# Exploring a minibinder interface with a ketosteroid isomerase-related protein

Our target was a ketosteroid isomerase-related protein from Pseudomonadota.

Target sequence: MSTEANVAVARQFYDCFSAGDLEGVMATMSEDARFRVPGKPDEFGSAGWYDKAKIRRLFELMISRLKNGLRMEVLSVLADGDRVALEVASDGELENGRRYNNEYFVLFTIANGKIKEVREYNDTLHAYKTWIED

Starting binder sequence: NKAKEILIELLEEFRDEFEDEVDEVIELLEEDDDISDNLVFDLYIRLMDSEPGDQKAVLDDIKRRLRQ

Folding the sequences together gives this model.
């Protein structure tokens, strides 16, 4: 597939996420997809590699805690072949009143029109203070 | 509130093998209105990410954390 088509797949992931369309998000991913949540597990318990079923559960839990979803804005794109890197900003409010407005750099590997691998990098301190820390 | 319900739904998936452990965790969750959504989120992730050989130990740890 073309680099342009691969970029479109990666953008669709975030477009669906912003729309609150979890089924759409999951449809962009291949059945054997892996998703890396950044951080060190002994410092940030959510960190690590998730298969498609597990990352779906994480997304569902996150959505359940958000008042009006989580907007994901793609700020810039770098792409070469089957690799797509997106700079992303998020913005949302949790039911407990905390604001989650993280910054990400995310590397997608696309195969056969589907996301096969995601390596997410973000501000893990902000993620921890928003989602985990009391 | 919604996060607690989602955790209870996940716990129900473990009931067939760990009935006593699941019942005790659900009771602790239902008895304590002060449990933070952040704690519930962390417990959910830990249980969801558990391996079959470790699940009883994870449930026992969840009970300890819910008791303080």
């Amino acid at each position: 597939m073309s680099t342009e088509a691969n970029v479109a797949v990666a953008r669709q992931f975030y477009d669906c996420f912003s729309a609150g369309d979890l089924e759409g998000v999951m449809a962009t991913m291949s059945e054997d997809a892996r998703f890396r949540v950044p951080g060190k597990p002994d410092e940030f318990g959510s960190a690590g590699w998730y298969d498609k079923a597990k990352i779906r559960r994480l997304f569902e839990l996150m959505i359940s805690r958000l008042k009006n979803g989580l907007r994901m804005e793609v700020l810039s794109v770098l792409a070469d072949g089957d690799r797509v890197a997106l700079e992303v900003a998020s913005d949302g409010e949790l039911e407990n009143g905390r604001r989650y407005n993280n910054e990400y750099f995310v590397l997608f590997t696309i195969a056969n029109g589907k996301i096969k691998e995601v390596r997410e990098y973000n501000d893990t301190l902000h993620a921890y203070k928003t989602w985990i820390e009391d | 509130n919604k996060a607690k319900e989602i955790l209870i739904e996940l716990l129900e998936e473990f009931r067939d093998e760990f009935e006593d452990e699941v019942d005790e965790v659900i009771e602790l969750l239902e008895e304590d209105d002060d449990i933070s959504d952040n704690l519930v989120f962390d417990l959910y992730i830990r249980l969801m990410d558990s391996e079959p050989g470790d699940q009883k130990a994870v449930l026992d740890d969840i009970k300890r954390r819910l008791r303080q």

All structures and binding outcomes here were computed, not measured.

## The binder's third helix and its flanking loops

We began with p.Met48Glu. The binder's Met48, in helix 3, lay against the target's Tyr50, Lys54 and Arg57. The mutation made for an essentially unchanged binder in the prediction, so the starting sequence remained the best design so far. Glutamate lost Tyr50, kept Lys54 and formed a salt bridge with Arg57, which perhaps repaid the lost packing.

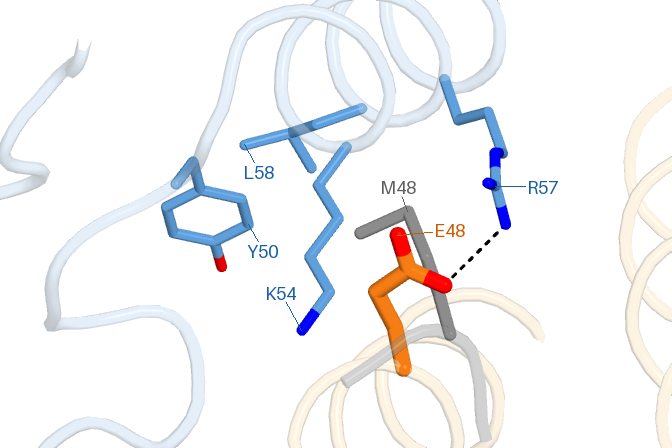
The p.Met48Glu site, with the old side chain gray, the new one orange, and target Tyr50, Lys54, Arg57 and Leu58 blue. Each close-up shows one of several predicted models, with close polar atoms joined by dashes; a bond that most other predictions lack is treated as absent in the text.

Next came p.Asp37Tyr + p.Phe41Met + p.Met48Leu, all in helix 3. Asp37 grazed target Arg65, Met48 had the partners we just met, and Phe41 nestled among target Leu58, Leu61, Met62, Arg65, Trp131 and Ile132. Incorporating the set was predicted to reduce affinity, and it was dropped. No reliable bound structure emerged, so contacts could not tell us which mutation was responsible.

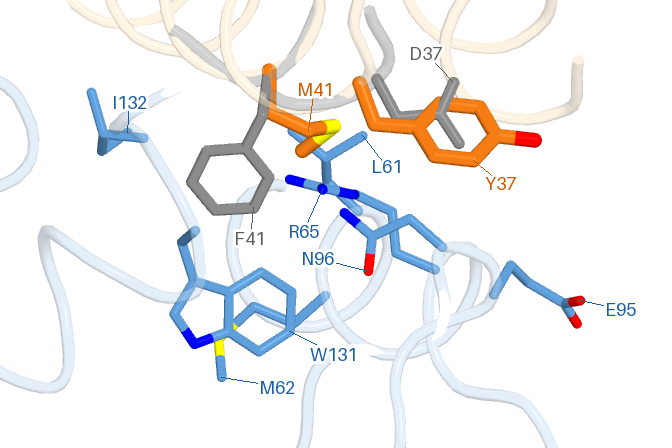
Mutations p.Phe41Met + p.Asp37Tyr, laid onto the earlier design's pose, near target Leu61, Met62, Arg65 and Trp131.

One turn past Phe41, p.Ile45Asn replaced an isoleucine that touched target Ser46 and Leu58. According to the prediction, this made the binder worse at holding the target, and isoleucine stayed. The mutant could not be placed with confidence. Asparagine is polar and lacks isoleucine's branch near the backbone, so it may have fitted this spot poorly.

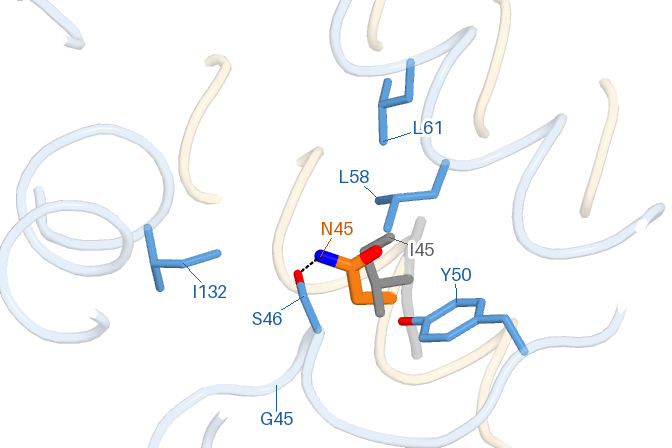
Mutation p.Ile45Asn, with target Ser46, Tyr50 and Leu58.

In the loop before helix 3, p.Ser36Arg removed a serine that hydrogen-bonded to target Asp134. The computed verdict was no real change, and the mutation was not kept. Arginine only brushed Asp134. Opposite charges had not produced a salt bridge, and the original hydrogen bond seemed dispensable.

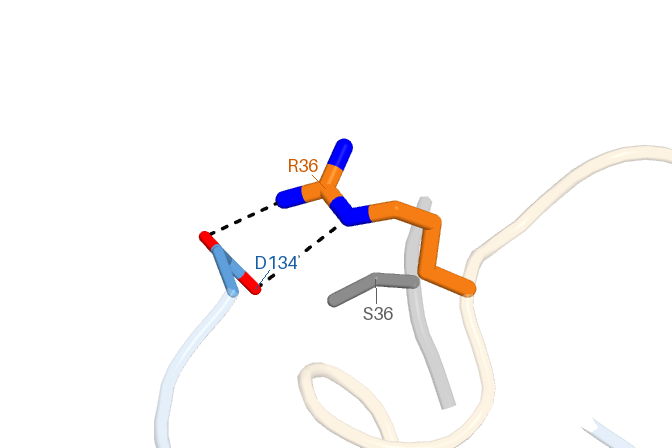
Mutation p.Ser36Arg beside target Asp134.

Back in the helix, we had p.Leu39Phe + p.Phe41Leu + p.Ile45Trp. Leu39 scarcely reached target Asp134, Phe41 filled its largely hydrophobic patch, and Ile45 rested on target Ser46 and Leu58. Together the mutations made for a worse predicted binder and were discarded. The pose was uncertain. Losing the ring at position 41 or crowding position 45 could each have hurt.

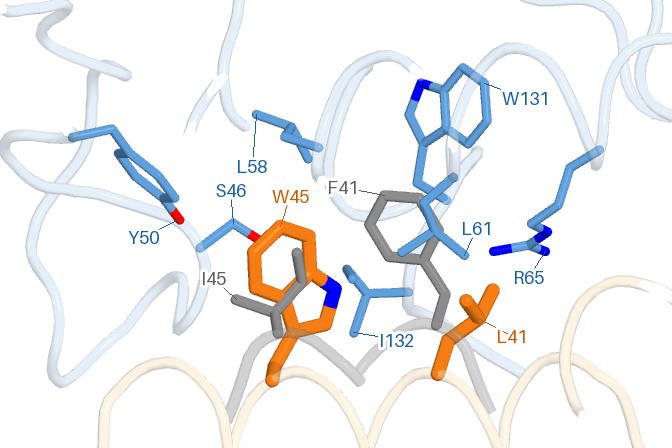
Mutations p.Phe41Leu + p.Ile45Trp among target Ser46, Leu58, Leu61 and Trp131.

What about p.Phe41Ile alone? It removed the ring that spanned the target's Leu61 helix and its Trp131 and Ile132. Incorporating it lowered the expected affinity, so phenylalanine stayed. There was no dependable pose, but isoleucine is also hydrophobic, which suggested that size or shape mattered too.

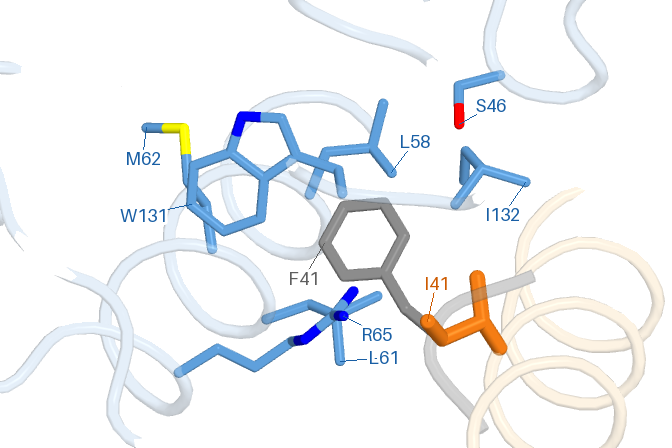
Mutation p.Phe41Ile facing target Leu58, Leu61, Met62, Trp131 and Ile132.

In the loop beyond helix 3, p.Glu51Tyr changed a residue with no lasting target contact. The prediction left the binder about as good at holding the target, and the mutation was set aside. Tyrosine just skimmed target Lys54, probably burying too little surface to matter.

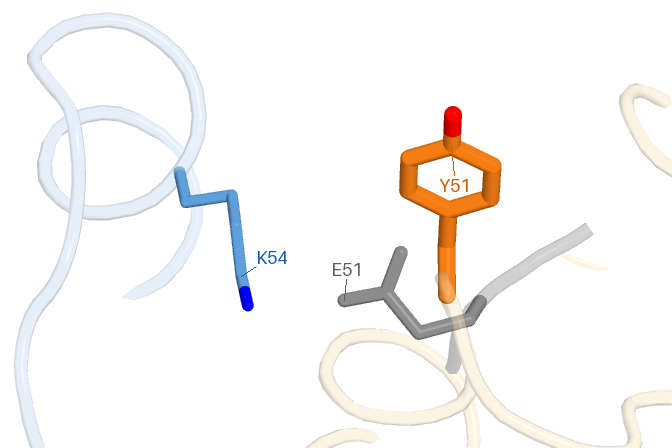
Mutation p.Glu51Tyr near target Lys54.

Then came p.Asn38Lys, early in helix 3. Asn38 hydrogen-bonded to the target's Arg65, Asn96 and Glu133 backbone, while leaning on its Trp131 and Ile132. The predicted result was a loss, and asparagine remained. No trustworthy pose emerged. Lysine is longer, cannot accept hydrogen bonds and would bring positive charge near Arg65, so it plausibly disrupted that network.

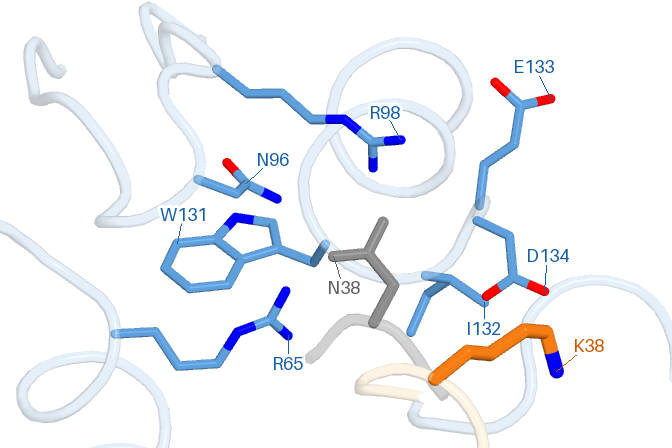
Mutation p.Asn38Lys amid target Arg65, Asn96, Trp131 and Glu133.

## Where binder helices 1 and 3 met the target's Leu61 helix

The mutant p.Lys2Arg + p.Asp37Glu + p.Tyr44His involved both helices. Lys2 touched target Ser64, Asp37 grazed target Arg65, and Tyr44 lay on target Leu61. The combination made for much the same binder in the model and was not adopted. Arginine and histidine kept the old partners, while glutamate lightly touched target Arg65 and Glu95. Similar side chains were apparently doing similar jobs.

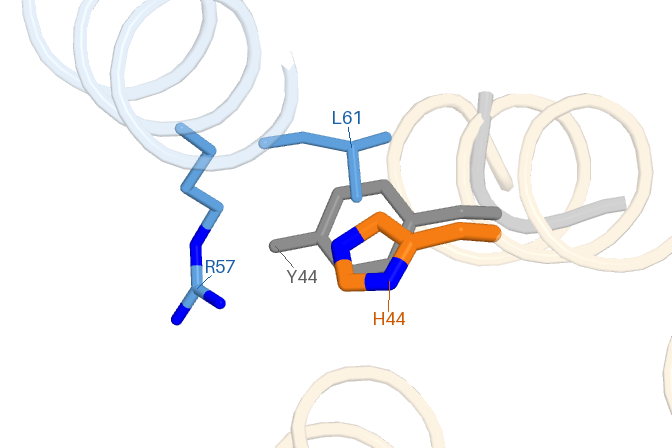
Mutation p.Tyr44His beside target Arg57 and Leu61.

With p.Lys2Asn, the helix 1 lysine resting on target Ser64 became shorter and neutral. Incorporating it was not predicted to alter affinity appreciably, and lysine stayed. Asparagine still reached Ser64, so this contact seemed to need neither length nor charge.

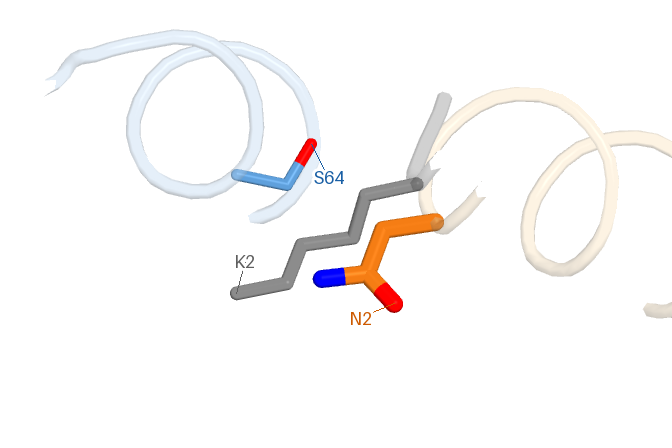
Mutation p.Lys2Asn next to target Ser64.

We then saw p.Phe41Leu by itself, replacing the ring that lay among target Leu61, Met62, Trp131 and their neighbors. According to the prediction, the binder became worse at holding the target, and the mutation was rejected. Again, the placement was unreliable. With leucine and isoleucine both falling short, the patch appeared to prefer a broad, flat aromatic side chain.

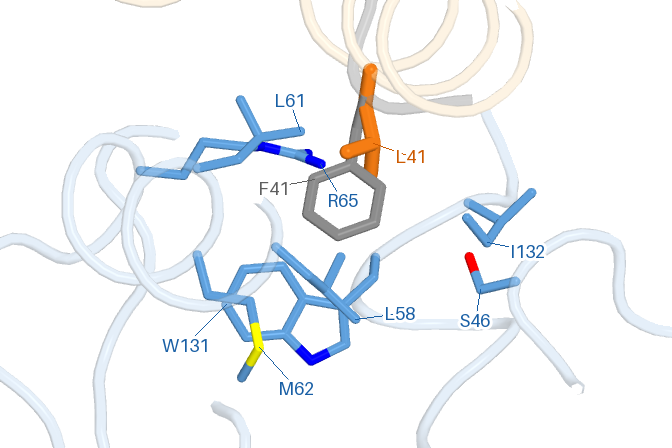
Mutation p.Phe41Leu among target Leu58, Leu61, Met62 and Trp131.

Near the start of helix 1, p.Ala3Pro replaced an alanine in faint contact with target Leu61, Ser64 and Arg65. The computed verdict was a large gain, and this mutant became the best design so far. Proline settled against Arg65. Its ring restricts the backbone and is often comfortable in a helix's first turn, so it may have steadied this end while adding packing.

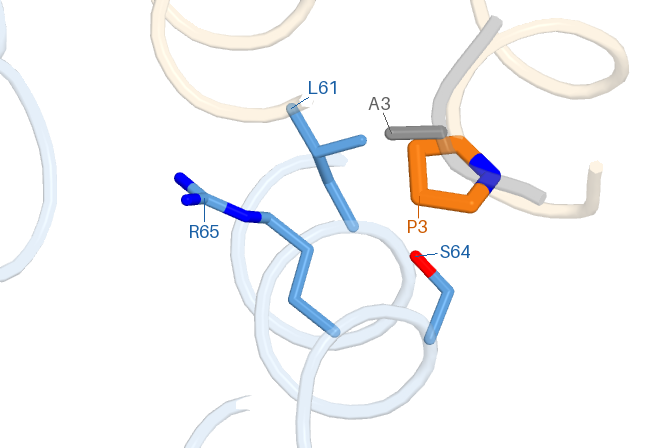
Mutation p.Ala3Pro with target Leu61, Ser64 and Arg65.

## Along helix 3, between target Arg65 and Tyr50

With Pro3 in place, p.Met48Asn shortened the side chain lying across target Tyr50, Lys54 and Arg57. It made for a worse predicted binder and was not kept. Asparagine touched Lys54 and hydrogen-bonded to its backbone and to Arg57, but lost Tyr50. Those bonds may have been poorer compensation than glutamate's longer reach and salt bridge.

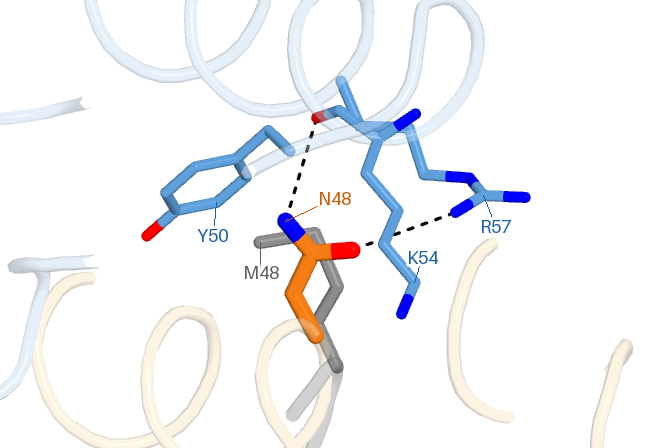
Mutation p.Met48Asn facing target Tyr50, Lys54 and Arg57.

The next mutant was p.Pro3Phe + p.Asn38Asp + p.Phe41Ile. All three original residues touched target Arg65, with Asn38 also making its wider hydrogen-bond network and Phe41 filling the hydrophobic patch. Incorporating these mutations was predicted to reduce affinity sharply, and none was retained. No credible pose was available. Isoleucine at position 41 had already hurt alone, but we could not separate the shares of the other two.

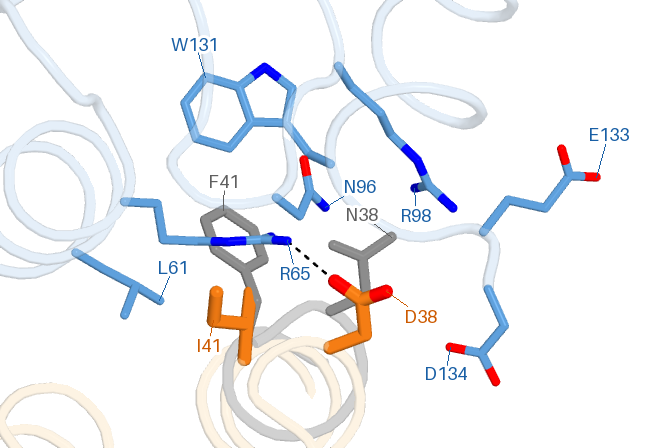
Mutations p.Asn38Asp + p.Phe41Ile near target Leu61, Arg65, Asn96 and Trp131.

With p.Met48Ala, the side chain covering target Tyr50, Lys54 and Arg57 became a methyl group. The prediction made this binder worse at holding the target, so methionine stayed. Alanine hardly reached Tyr50 and Lys54, probably leaving too little packing. Elsewhere, binder Pro3 gained contact with target Leu61, and binder Glu9 came near the similarly charged target Glu60.

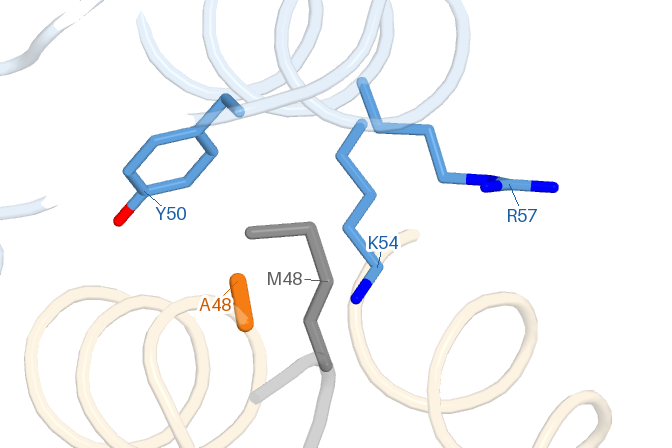
Mutation p.Met48Ala beside target Tyr50, Lys54 and Arg57.

Next door, p.Asp49Gln changed an aspartate that only brushed target Gly45, Tyr50 and Lys54. The predicted result was a large gain, and Gln49 joined Pro3 in the best design so far. Glutamine lay against Tyr50 and hydrogen-bonded to the target's Trp49 backbone and Lys54, while binder Ile45 regained its packing with target Leu58. The extra length and an amide able to donate hydrogen bonds likely let glutamine engage a strand that aspartate could hardly reach.

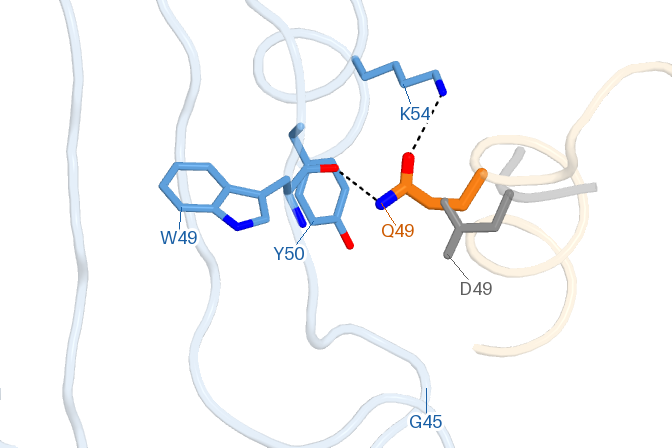
Mutation p.Asp49Gln with target Gly45, Trp49, Tyr50 and Lys54.

## The binding faces of helices 1 and 3

Then we had p.Asn1Ser + p.Ile6Leu + p.Leu11Val, in and just before helix 1. Ile6 rested on target Leu61, whereas Asn1 and Leu11 had no persistent target partners. The trio made for a better predicted binder and was carried forward. Leu6 touched target Glu60 as well as Leu61, and the other two still made no stable contact. Broader packing might explain the gain, but no mutation was tested alone.

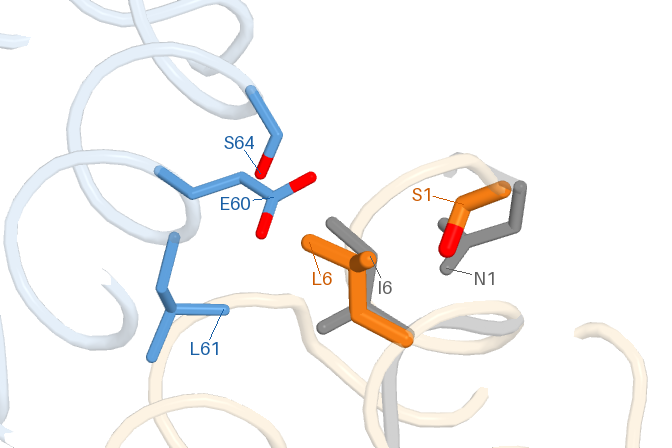
Mutations p.Ile6Leu + p.Asn1Ser, with target Glu60, Leu61 and Ser64.

On that background came p.Leu6Lys + p.Glu13Gln + p.Gln49Tyr. Leu6 lay on target Glu60 and Leu61, Glu13 formed a salt bridge with target Arg57, and Gln49 engaged the target's Trp49 backbone and Tyr50. Incorporating the set cut predicted affinity steeply, and it was dropped.

Lys6 kept leucine's partners and added target Ser64, which binder Lys2 and Pro3 no longer contacted. Gln13 held Arg57 with only a hydrogen bond, and the new tyrosine kept the backbone bond but lost target Tyr50. Any of these shifts could have contributed.

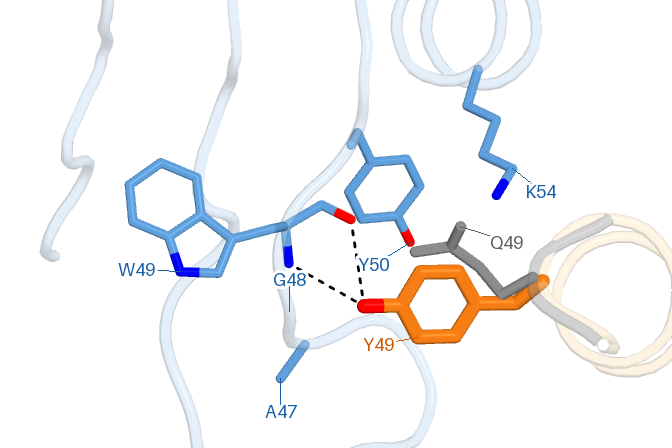
Mutation p.Gln49Tyr near target Trp49, Tyr50 and Lys54.

In helix 3, p.Ile45Thr put a hydroxyl group where isoleucine met target Ser46 and Leu58. According to the prediction, the binder was about equally good at holding the target, so isoleucine stayed. Threonine lost Leu58 but touched and hydrogen-bonded to Ser46. Binder Met48 picked up Leu58, binder Arg46 met target Gly45, and binder Tyr44 traded packing for a hydrogen bond with target Arg57. These adjustments, and the branched shape threonine shares with isoleucine, may explain why it was tolerated when asparagine was not.

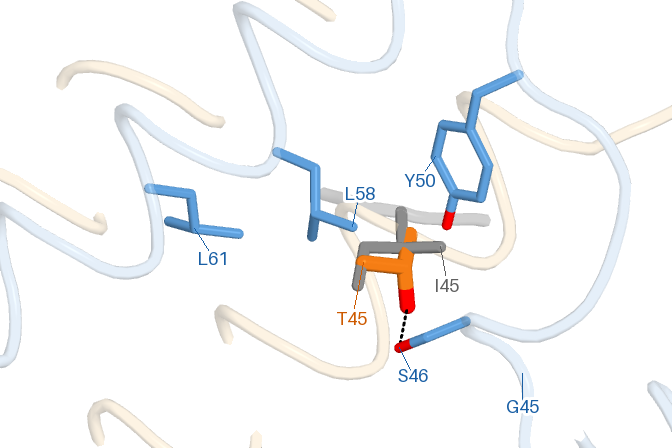
Mutation p.Ile45Thr among target Gly45, Ser46, Tyr50 and Leu58.

## The whole interface

The best design overall carried p.Asn1Ser + p.Ala3Pro + p.Ile6Leu + p.Leu11Val + p.Asp49Gln. It was predicted to bind far better than the starting binder, with a confidently modelled interface.

Final binder sequence: SKPKELLIELVEEFRDEFEDEVDEVIELLEEDDDISDNLVFDLYIRLMQSEPGDQKAVLDDIKRRLRQ

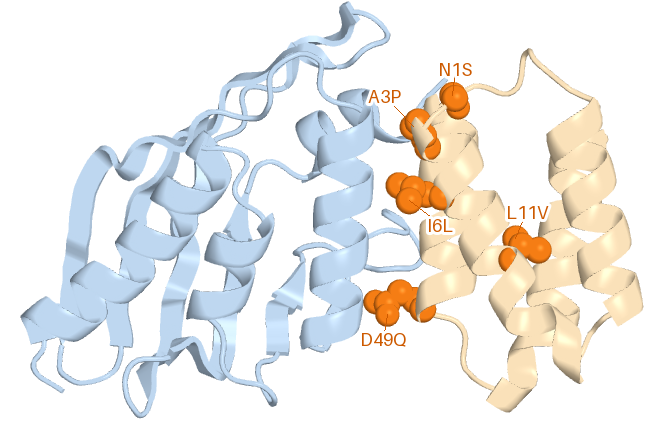
The final complex, with the target pale blue, the binder pale orange, and side chains that differ from the start as orange spheres.

So what did this target want? At the center, the predictions favored the binder's aromatic Phe41 against target Leu61, Met62, Trp131 and Ile132, beside a small neutral amide, Asn38, bonding to target Arg65, Asn96 and the Glu133 backbone. The large gains came at the edges, from binder Pro3 against target Arg65 and binder Gln49 reaching the target's Trp49 backbone and Tyr50.

Between them, the predictions favored a side chain branched near the backbone at binder position 45, isoleucine or threonine, and a long one at 48, methionine or glutamate. The best design also had hydrophobic Leu6 on target Leu61 and acidic Glu13 paired with target Arg57, though neither was tested in isolation. Binder positions 2, 36 and 51 tolerated the replacements tried, as did 37 and 44 within one conservative set.

The things to avoid, by these predictions, were aliphatic substitutes for the ring at binder position 41, lysine at 38, asparagine at 45 and short side chains at 48.